# Side-chain replacements in a nanobody designed against a YcfA family protein

The target is a bacterial YcfA family protein.

Target sequence: MSKWTATKAKYVLAALLQIGWNIKRQSGSHRILSRSNWPDYVFAFHDNEEIGPRMLARIAKHTGLRPEDL

Starting nanobody, numbered sequentially along the chain: QVQLVESGGGSVQAGGSLRLSCAASGYTDGIRQTAWFRQAPGKGDERVAVIFIADGSTNYADSVKGRFTISQDNAKNTVYLQMNSLKPEDTALYYCASLTRISKKAFEMNWGQGTQVTVSS

Structure prediction before any mutation:
């Protein structure tokens, strides 16, 4: 069973910021996120876009996001 | 909801200083971090500084390290950006953004409109 529930991109972004990411640069819907000791991550979603469970799992792999952070 | 209003922008000669203010109103108890960004013509927006409310930690873009200082006055719900040793390449629209807790698990970003900084040589 998936632990991830489809979530709007703006809330996923806010959760990433809460766990220690920060926006390094942005242009349009593209945001380059940075975090100490992590490679930069490109978060390229429009704010109201729904991000489904499979994509959330991929984001988690690159960012350390957990289901309980949402 | 949180509203952010910037002030303190203006024109200054190279080598000068300015202090920007980002005043927050509304539900300010939930603010977790505040960042300053700048937008110069023909470039994407750059985060110049961020302050994390919980531990007071800060981070700066390499282009401003040693010259800019972000700080907070929680009694006034205001975050400051002290800009020293200004250069013409610092010319930009500066705006702030805050990450705010709106419920147990939900956060949102709030954005200000910006204040113009112009540095002449």
């Amino acid at each position: 069973m998936s632990k991830w529930t489809a979530t709007k991109a703006k809330y996923v972004l806010a959760a990433l910021l809460q766990i220690g990411w920060n926006i390094k640069r942005q242009s349009g819907s593209h945001r380059i996120l940075s975090r100490s000791n992590w490679p930069d991550y490109v978060f390229a979603f429009h704010d109201n876009e729904e991000i489904g469970p499979r994509m959330l799992a991929r984001i988690a792999k690159h960012t350390g996001l957990r289901p309980e952070d949402l | 909801q949180v509203q952010l209003v910037e002030s303190g922008g203006g024109s200054v000669q190279a080598g000068g200083s300015l202090r920007l203010s980002c005043a927050a109103s509304g539900y300010t108890d939930g603010i977790r971090q505040t960042a300053w960004f700048r937008q110069a013509p023909g470039k994407g927006d750059e985060r110049v500084a961020v302050i994390f409310i919980a531990d007071g930690s800060t981070n700066y873009a390499d282009s401003v390290k040693g010259r800019f200082t972000i700080s907070q006055d929680n009694a006034k719900n205001t975050v400051y950006l002290q800009m020293n040793s200004l250069k013409p390449e610092d010319t930009a629209l500066y705006y702030c953004a805050s990450l705010t807790r709106i419920s147990k698990k939900a956060f949102e970003m709030n954005w200000g409109q910006g204040t113009q900084v112009t540095v002449s040589s």

All structures and binding effects here are computed predictions, not measurements.

1. The first mutant replaces E with Q at position 108, in the binder's CDR3 loop, and is predicted to bind about as strongly as the starting design, our initial baseline. Both side chains only graze A14 on a target helix, so the negative charge appears to contribute little. The replacement is not kept.

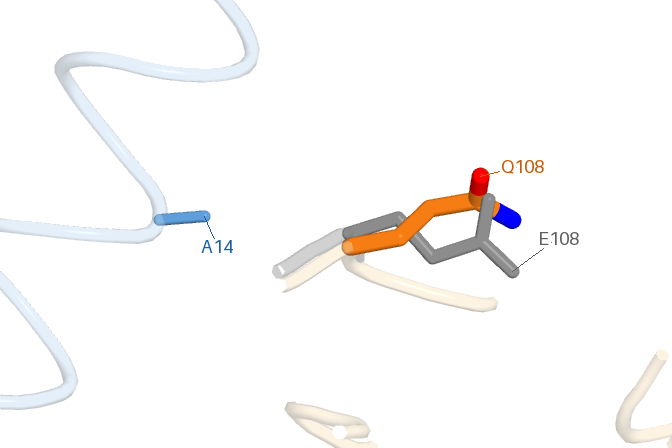
E to Q at position 108 is shown with target A14, with the old side chain gray, the new one orange and the target residue blue. Dashes in these pictures mark polar contacts in a single prediction; the discussion ignores those that don't recur across predictions.

2. The sequence containing R to H at position 101 and F to Y at position 107, both in CDR3, is modelled as binding more loosely than the baseline. Binder R101 only brushes target Q18, whereas F107 rests against target A14 and Q18. The mutant has no reliable pose. Tyrosine's hydroxyl may suit that packed site poorly, but the two effects cannot be separated, and both replacements are dropped.

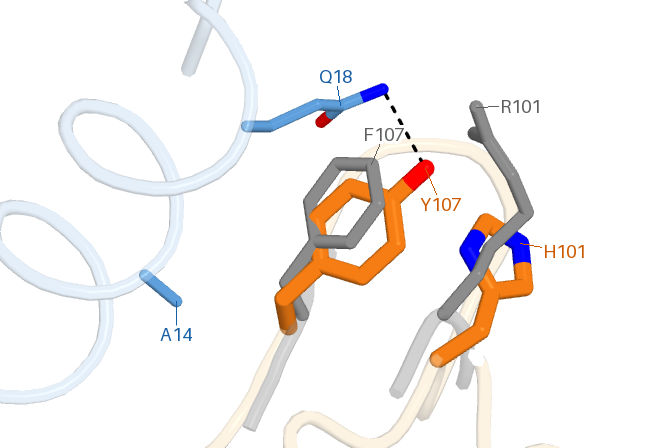
R to H at position 101 and F to Y at position 107 are shown with target A14 and Q18.

3. Replacing K with R at CDR3 position 105 leaves predicted binding about where it is. The lysine lies against L70, the target's last residue, while the arginine lies against nearby E68. One long, positive side chain seems to serve as well as the other, and the baseline stays.

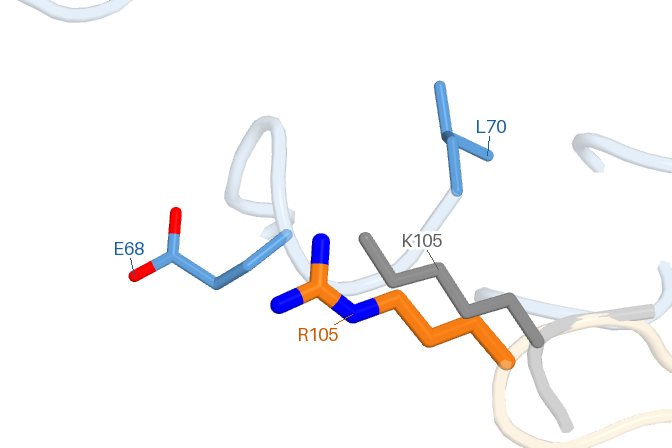
K to R at position 105 is shown with target E68 and L70.

4. With K to V at position 105 and F to T at position 107 in place, the binder is expected to bind less well than the baseline. The original residues meet target L70 and the A14 and Q18 patch, respectively. Two shorter, branched side chains may fail to reach those surfaces, though the mutant cannot be placed with confidence. Neither is kept.

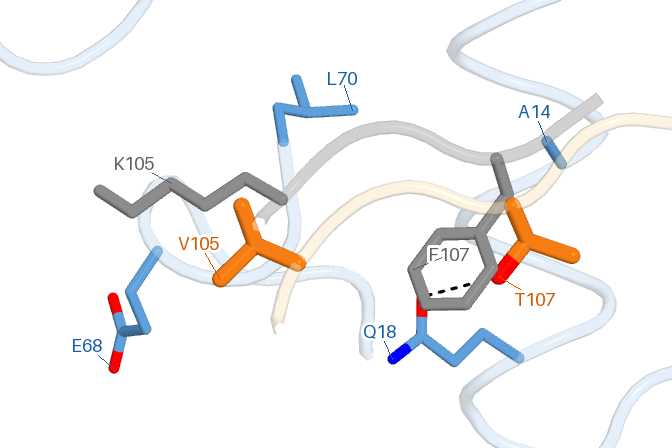
K to V at position 105 and F to T at position 107 are shown with target A14, Q18, E68 and L70.

5. The replacements are L to I at position 99 and E to Q at position 108, and the predicted hold is looser than the baseline's. Binder L99, in CDR3, nestles against A14, L17 and Q18 of the target helix. The mutant's contacts are uncertain, but Q108 makes little difference alone, so suspicion falls on the isoleucine. The pair is discarded.

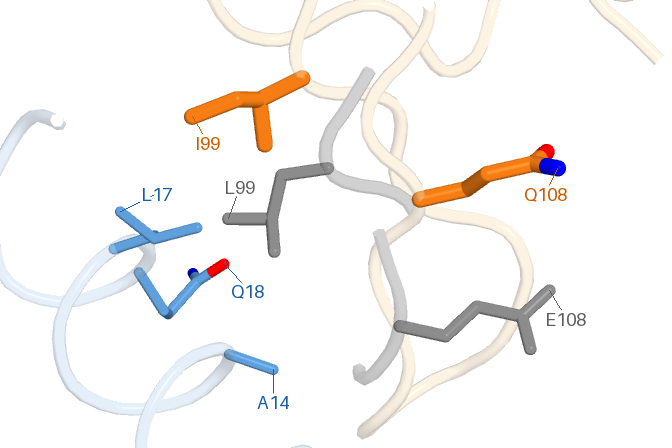
L to I at position 99 and E to Q at position 108 are shown with target A14, L17 and Q18.

6. Compared with the baseline, F to Q at position 107 gives worse computed binding. No dependable pose emerges, but a flexible, polar amide is probably a poor substitute for the flat, nonpolar ring that covers target A14 and Q18. Phenylalanine stays.

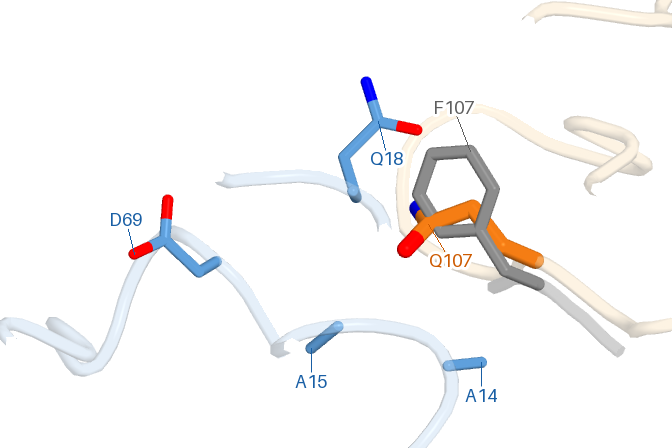
F to Q at position 107 is shown with target A14, A15, Q18 and D69.

7. The mutant with E to K at position 108 is predicted to bind less strongly than the baseline and is set aside. The glutamate hardly meets target A14, and the lysine's placement is uncertain, so contacts do not explain the loss. Since neutral glutamine is tolerated, the positive charge may be the problem.

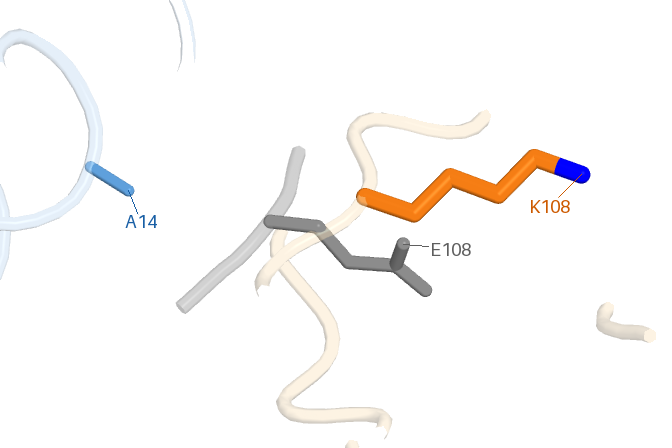
E to K at position 108 is shown with target A14.

8. The sequence containing only L to I at position 99 is modelled as binding more loosely than the baseline, with no trustworthy pose. Isoleucine matches leucine in size but branches closer to the backbone. The fit against target A14, L17 and Q18 therefore seems to depend on shape as well as hydrophobicity. Leucine stays.

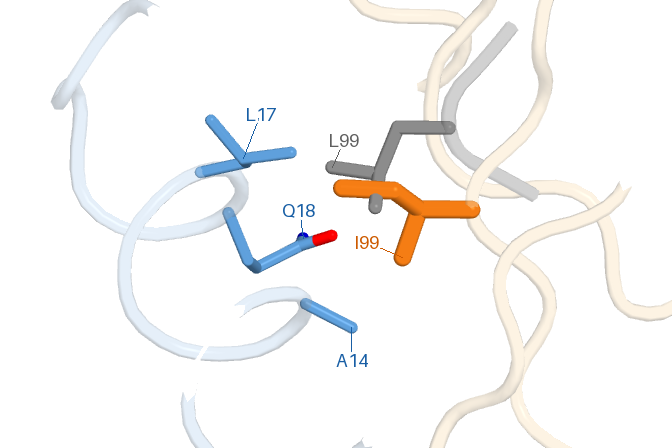
L to I at position 99 is shown with target A14, L17 and Q18.

9. Combining L to I at position 99 with F to L at position 107 weakens predicted binding. Both original residues press on target A14 and Q18, and the mutant's arrangement is unresolved. Because I99 is unfavorable alone, this says little about leucine at 107. The baseline is unchanged.

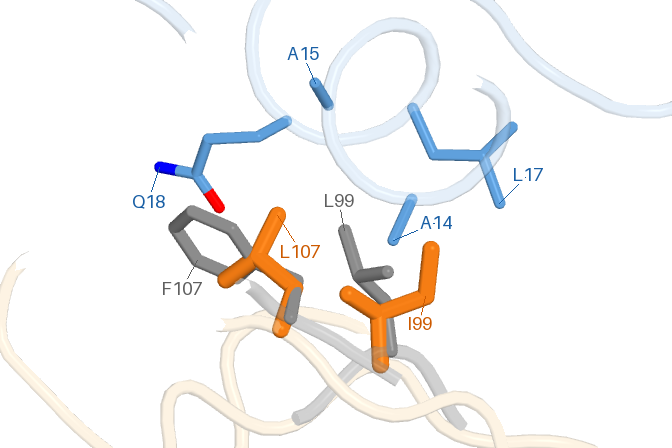
L to I at position 99 and F to L at position 107 are shown with target A14, A15, L17 and Q18.

10. With M to I at CDR3 position 109 in place, the binder is expected to bind far better than the baseline. Methionine packs only against target L17, while isoleucine reaches L13, A14 and L17. Its compact, less flexible shape likely fits this nonpolar helix face more closely, so the branching that is unwelcome at 99 appears useful here. This mutant becomes the baseline.

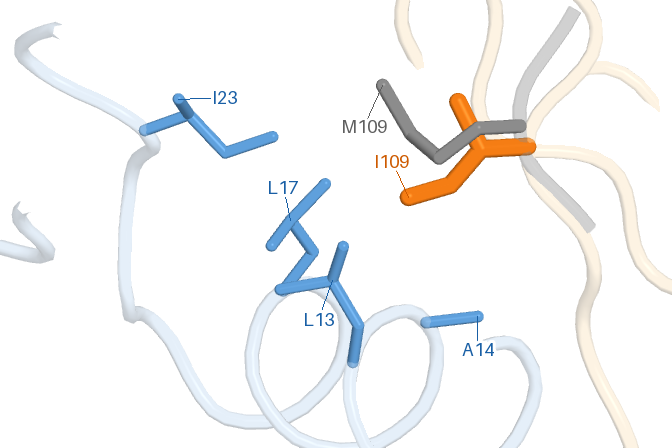
M to I at position 109 is shown with target L13, A14, L17 and I23.

11. The replacements are L to N at position 99 and I to M at position 102, both in CDR3, and the predicted hold is far looser than the baseline's. Binder N99 hydrogen-bonds to the backbone of target A14 and still touches L17, but leucine's packing against A14 and Q18 is gone. Position 102 also loses its faint contact with target Y11. The new hydrogen bond apparently cannot repay these losses, although the blame cannot be divided. Both replacements are dropped.

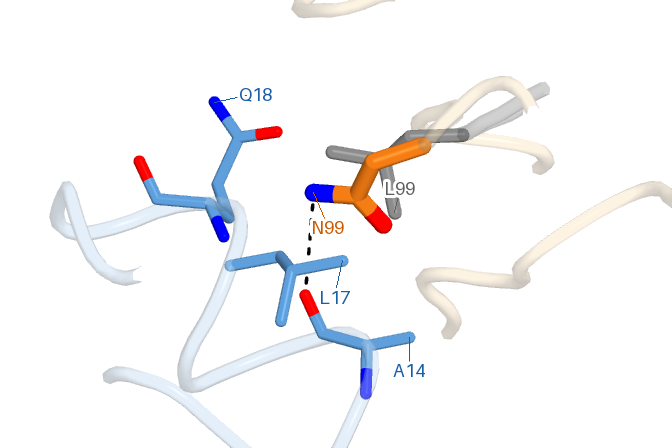
L to N at position 99 is shown with target A14, L17 and Q18.

12. Compared with the baseline, A to R at CDR3 position 106 gives better computed binding. Alanine makes no consistent contact, whereas arginine lies against target Y11. Its long chain and flat guanidinium group suit an aromatic partner and plausibly extend the interface along the helix. R106 joins I109 in the baseline.

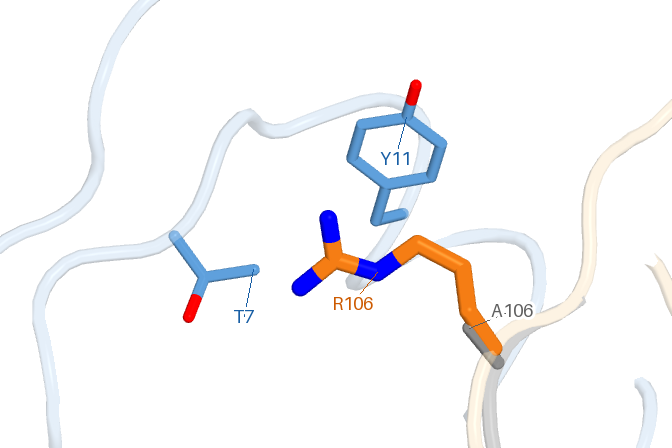
A to R at position 106 is shown with target T7 and Y11.

13. The mutant with F to V at position 107 is predicted to bind far less strongly than the baseline and cannot be positioned reliably. Valine is nonpolar but probably too small to cover target A14 and Q18 as the ring does. Together with the glutamine result, this suggests that both size and nonpolar character matter. F107 is retained.

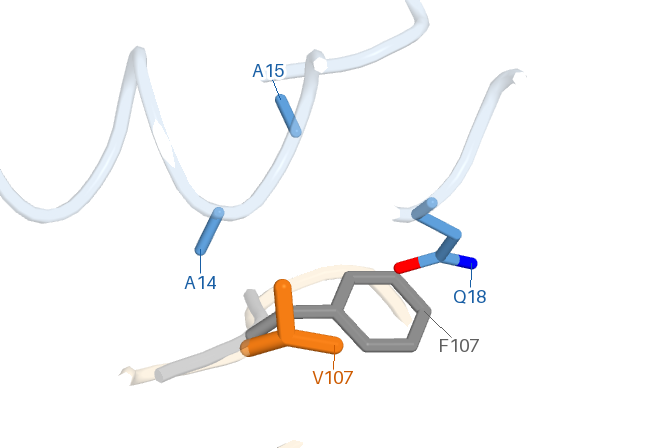
F to V at position 107 is shown with target A14, A15 and Q18.

14. The sequence containing Q to L at position 33, in CDR1, and L to S at position 99 is modelled as binding far more loosely than the baseline. Binder Q33 only skims target L17 and N22, while L99 sits firmly on the helix. Small, polar serine could well forfeit that packing, but there is no clear pose and neither replacement is isolated. Neither carries forward.

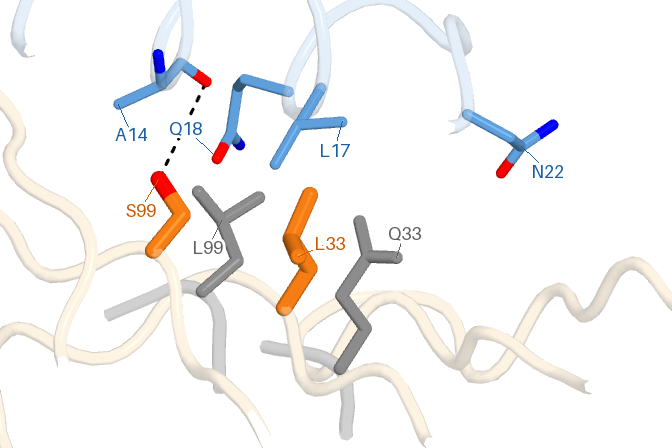
Q to L at position 33 and L to S at position 99 are shown with target A14, L17, Q18 and N22.

15. Replacing E with V at position 108 leaves predicted binding about level with the baseline. Valine packs against target Y11 where glutamate only grazes A14, but a hydrogen bond between binder R32 and target Q18 disappears. Gain and loss may cancel, and the baseline stays.

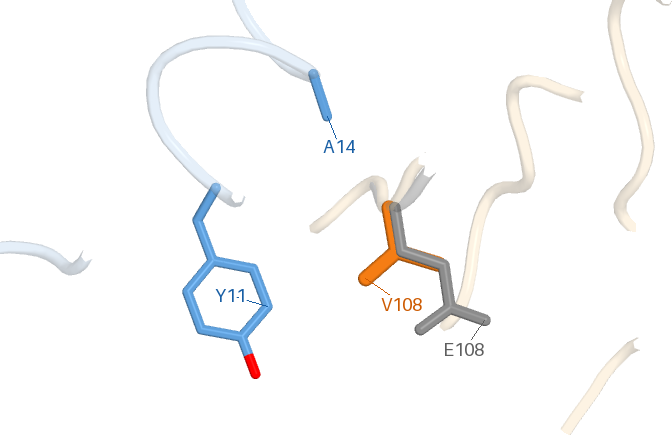
E to V at position 108 is shown with target Y11 and A14.

16. With Q to K at position 33 and E to V at position 108 in place, the binder is expected to bind better than the baseline. Where glutamine makes only glancing contact, K33 packs against target L17 and hydrogen-bonds to N22 and to the backbones of L17 and W21. Lysine's long stem and amino tip suit this double role. Binder V108 again meets target Y11, and framework R47 gains packing against target I23. Since V108 alone changes little, K33 probably drives the gain, though it may need the valine alongside. Both are kept.

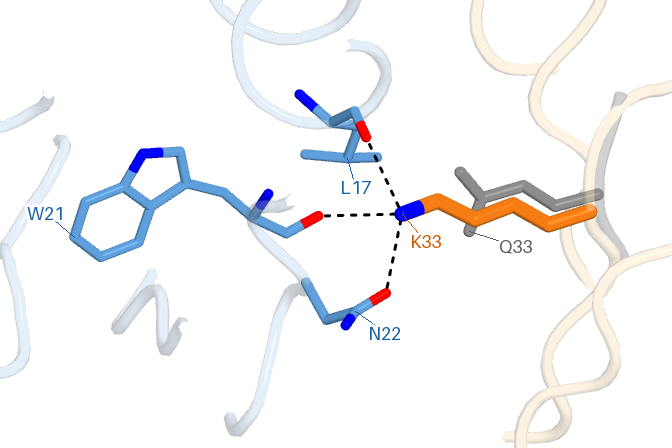
Q to K at position 33 is shown with target L17, W21 and N22.

The best design overall carries Q to K at position 33, A to R at 106, E to V at 108 and M to I at 109. It is predicted to bind far better than the start, and its interface is modelled with confidence.

Final sequence: QVQLVESGGGSVQAGGSLRLSCAASGYTDGIRKTAWFRQAPGKGDERVAVIFIADGSTNYADSVKGRFTISQDNAKNTVYLQMNSLKPEDTALYYCASLTRISKKRFVINWGQGTQVTVSS

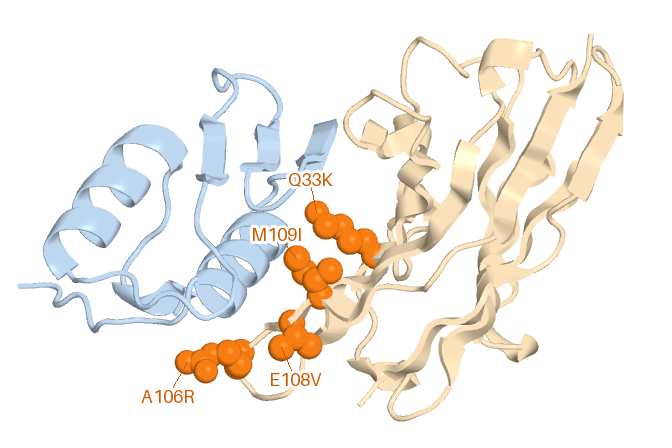
The final complex is shown with the target pale blue, the binder pale orange and the side chains that differ from the start as orange spheres.

Against this target, the predictions favor closely fitted nonpolar side chains on the helix face formed by L13, A14, L17 and Q18: leucine at binder position 99, phenylalanine at 107 and isoleucine at 109. Around that core they favor arginine at 106, reaching target Y11, and lysine at 33, donating hydrogen bonds near the helix's end, accompanied by valine at 108. Binder framework residues F37, D45, R47, Y95 and W111 engage target strand residues I23, K24 and Q26 through packing and hydrogen bonds, including backbone pairing, but no alternatives are tested there.

Binder position 105 accepts lysine or arginine, and 108 accepts glutamate, glutamine or valine. The predictions argue against lysine at 108, against smaller or more polar residues at 107, and against disturbing the leucine at 99, even with its isomer isoleucine.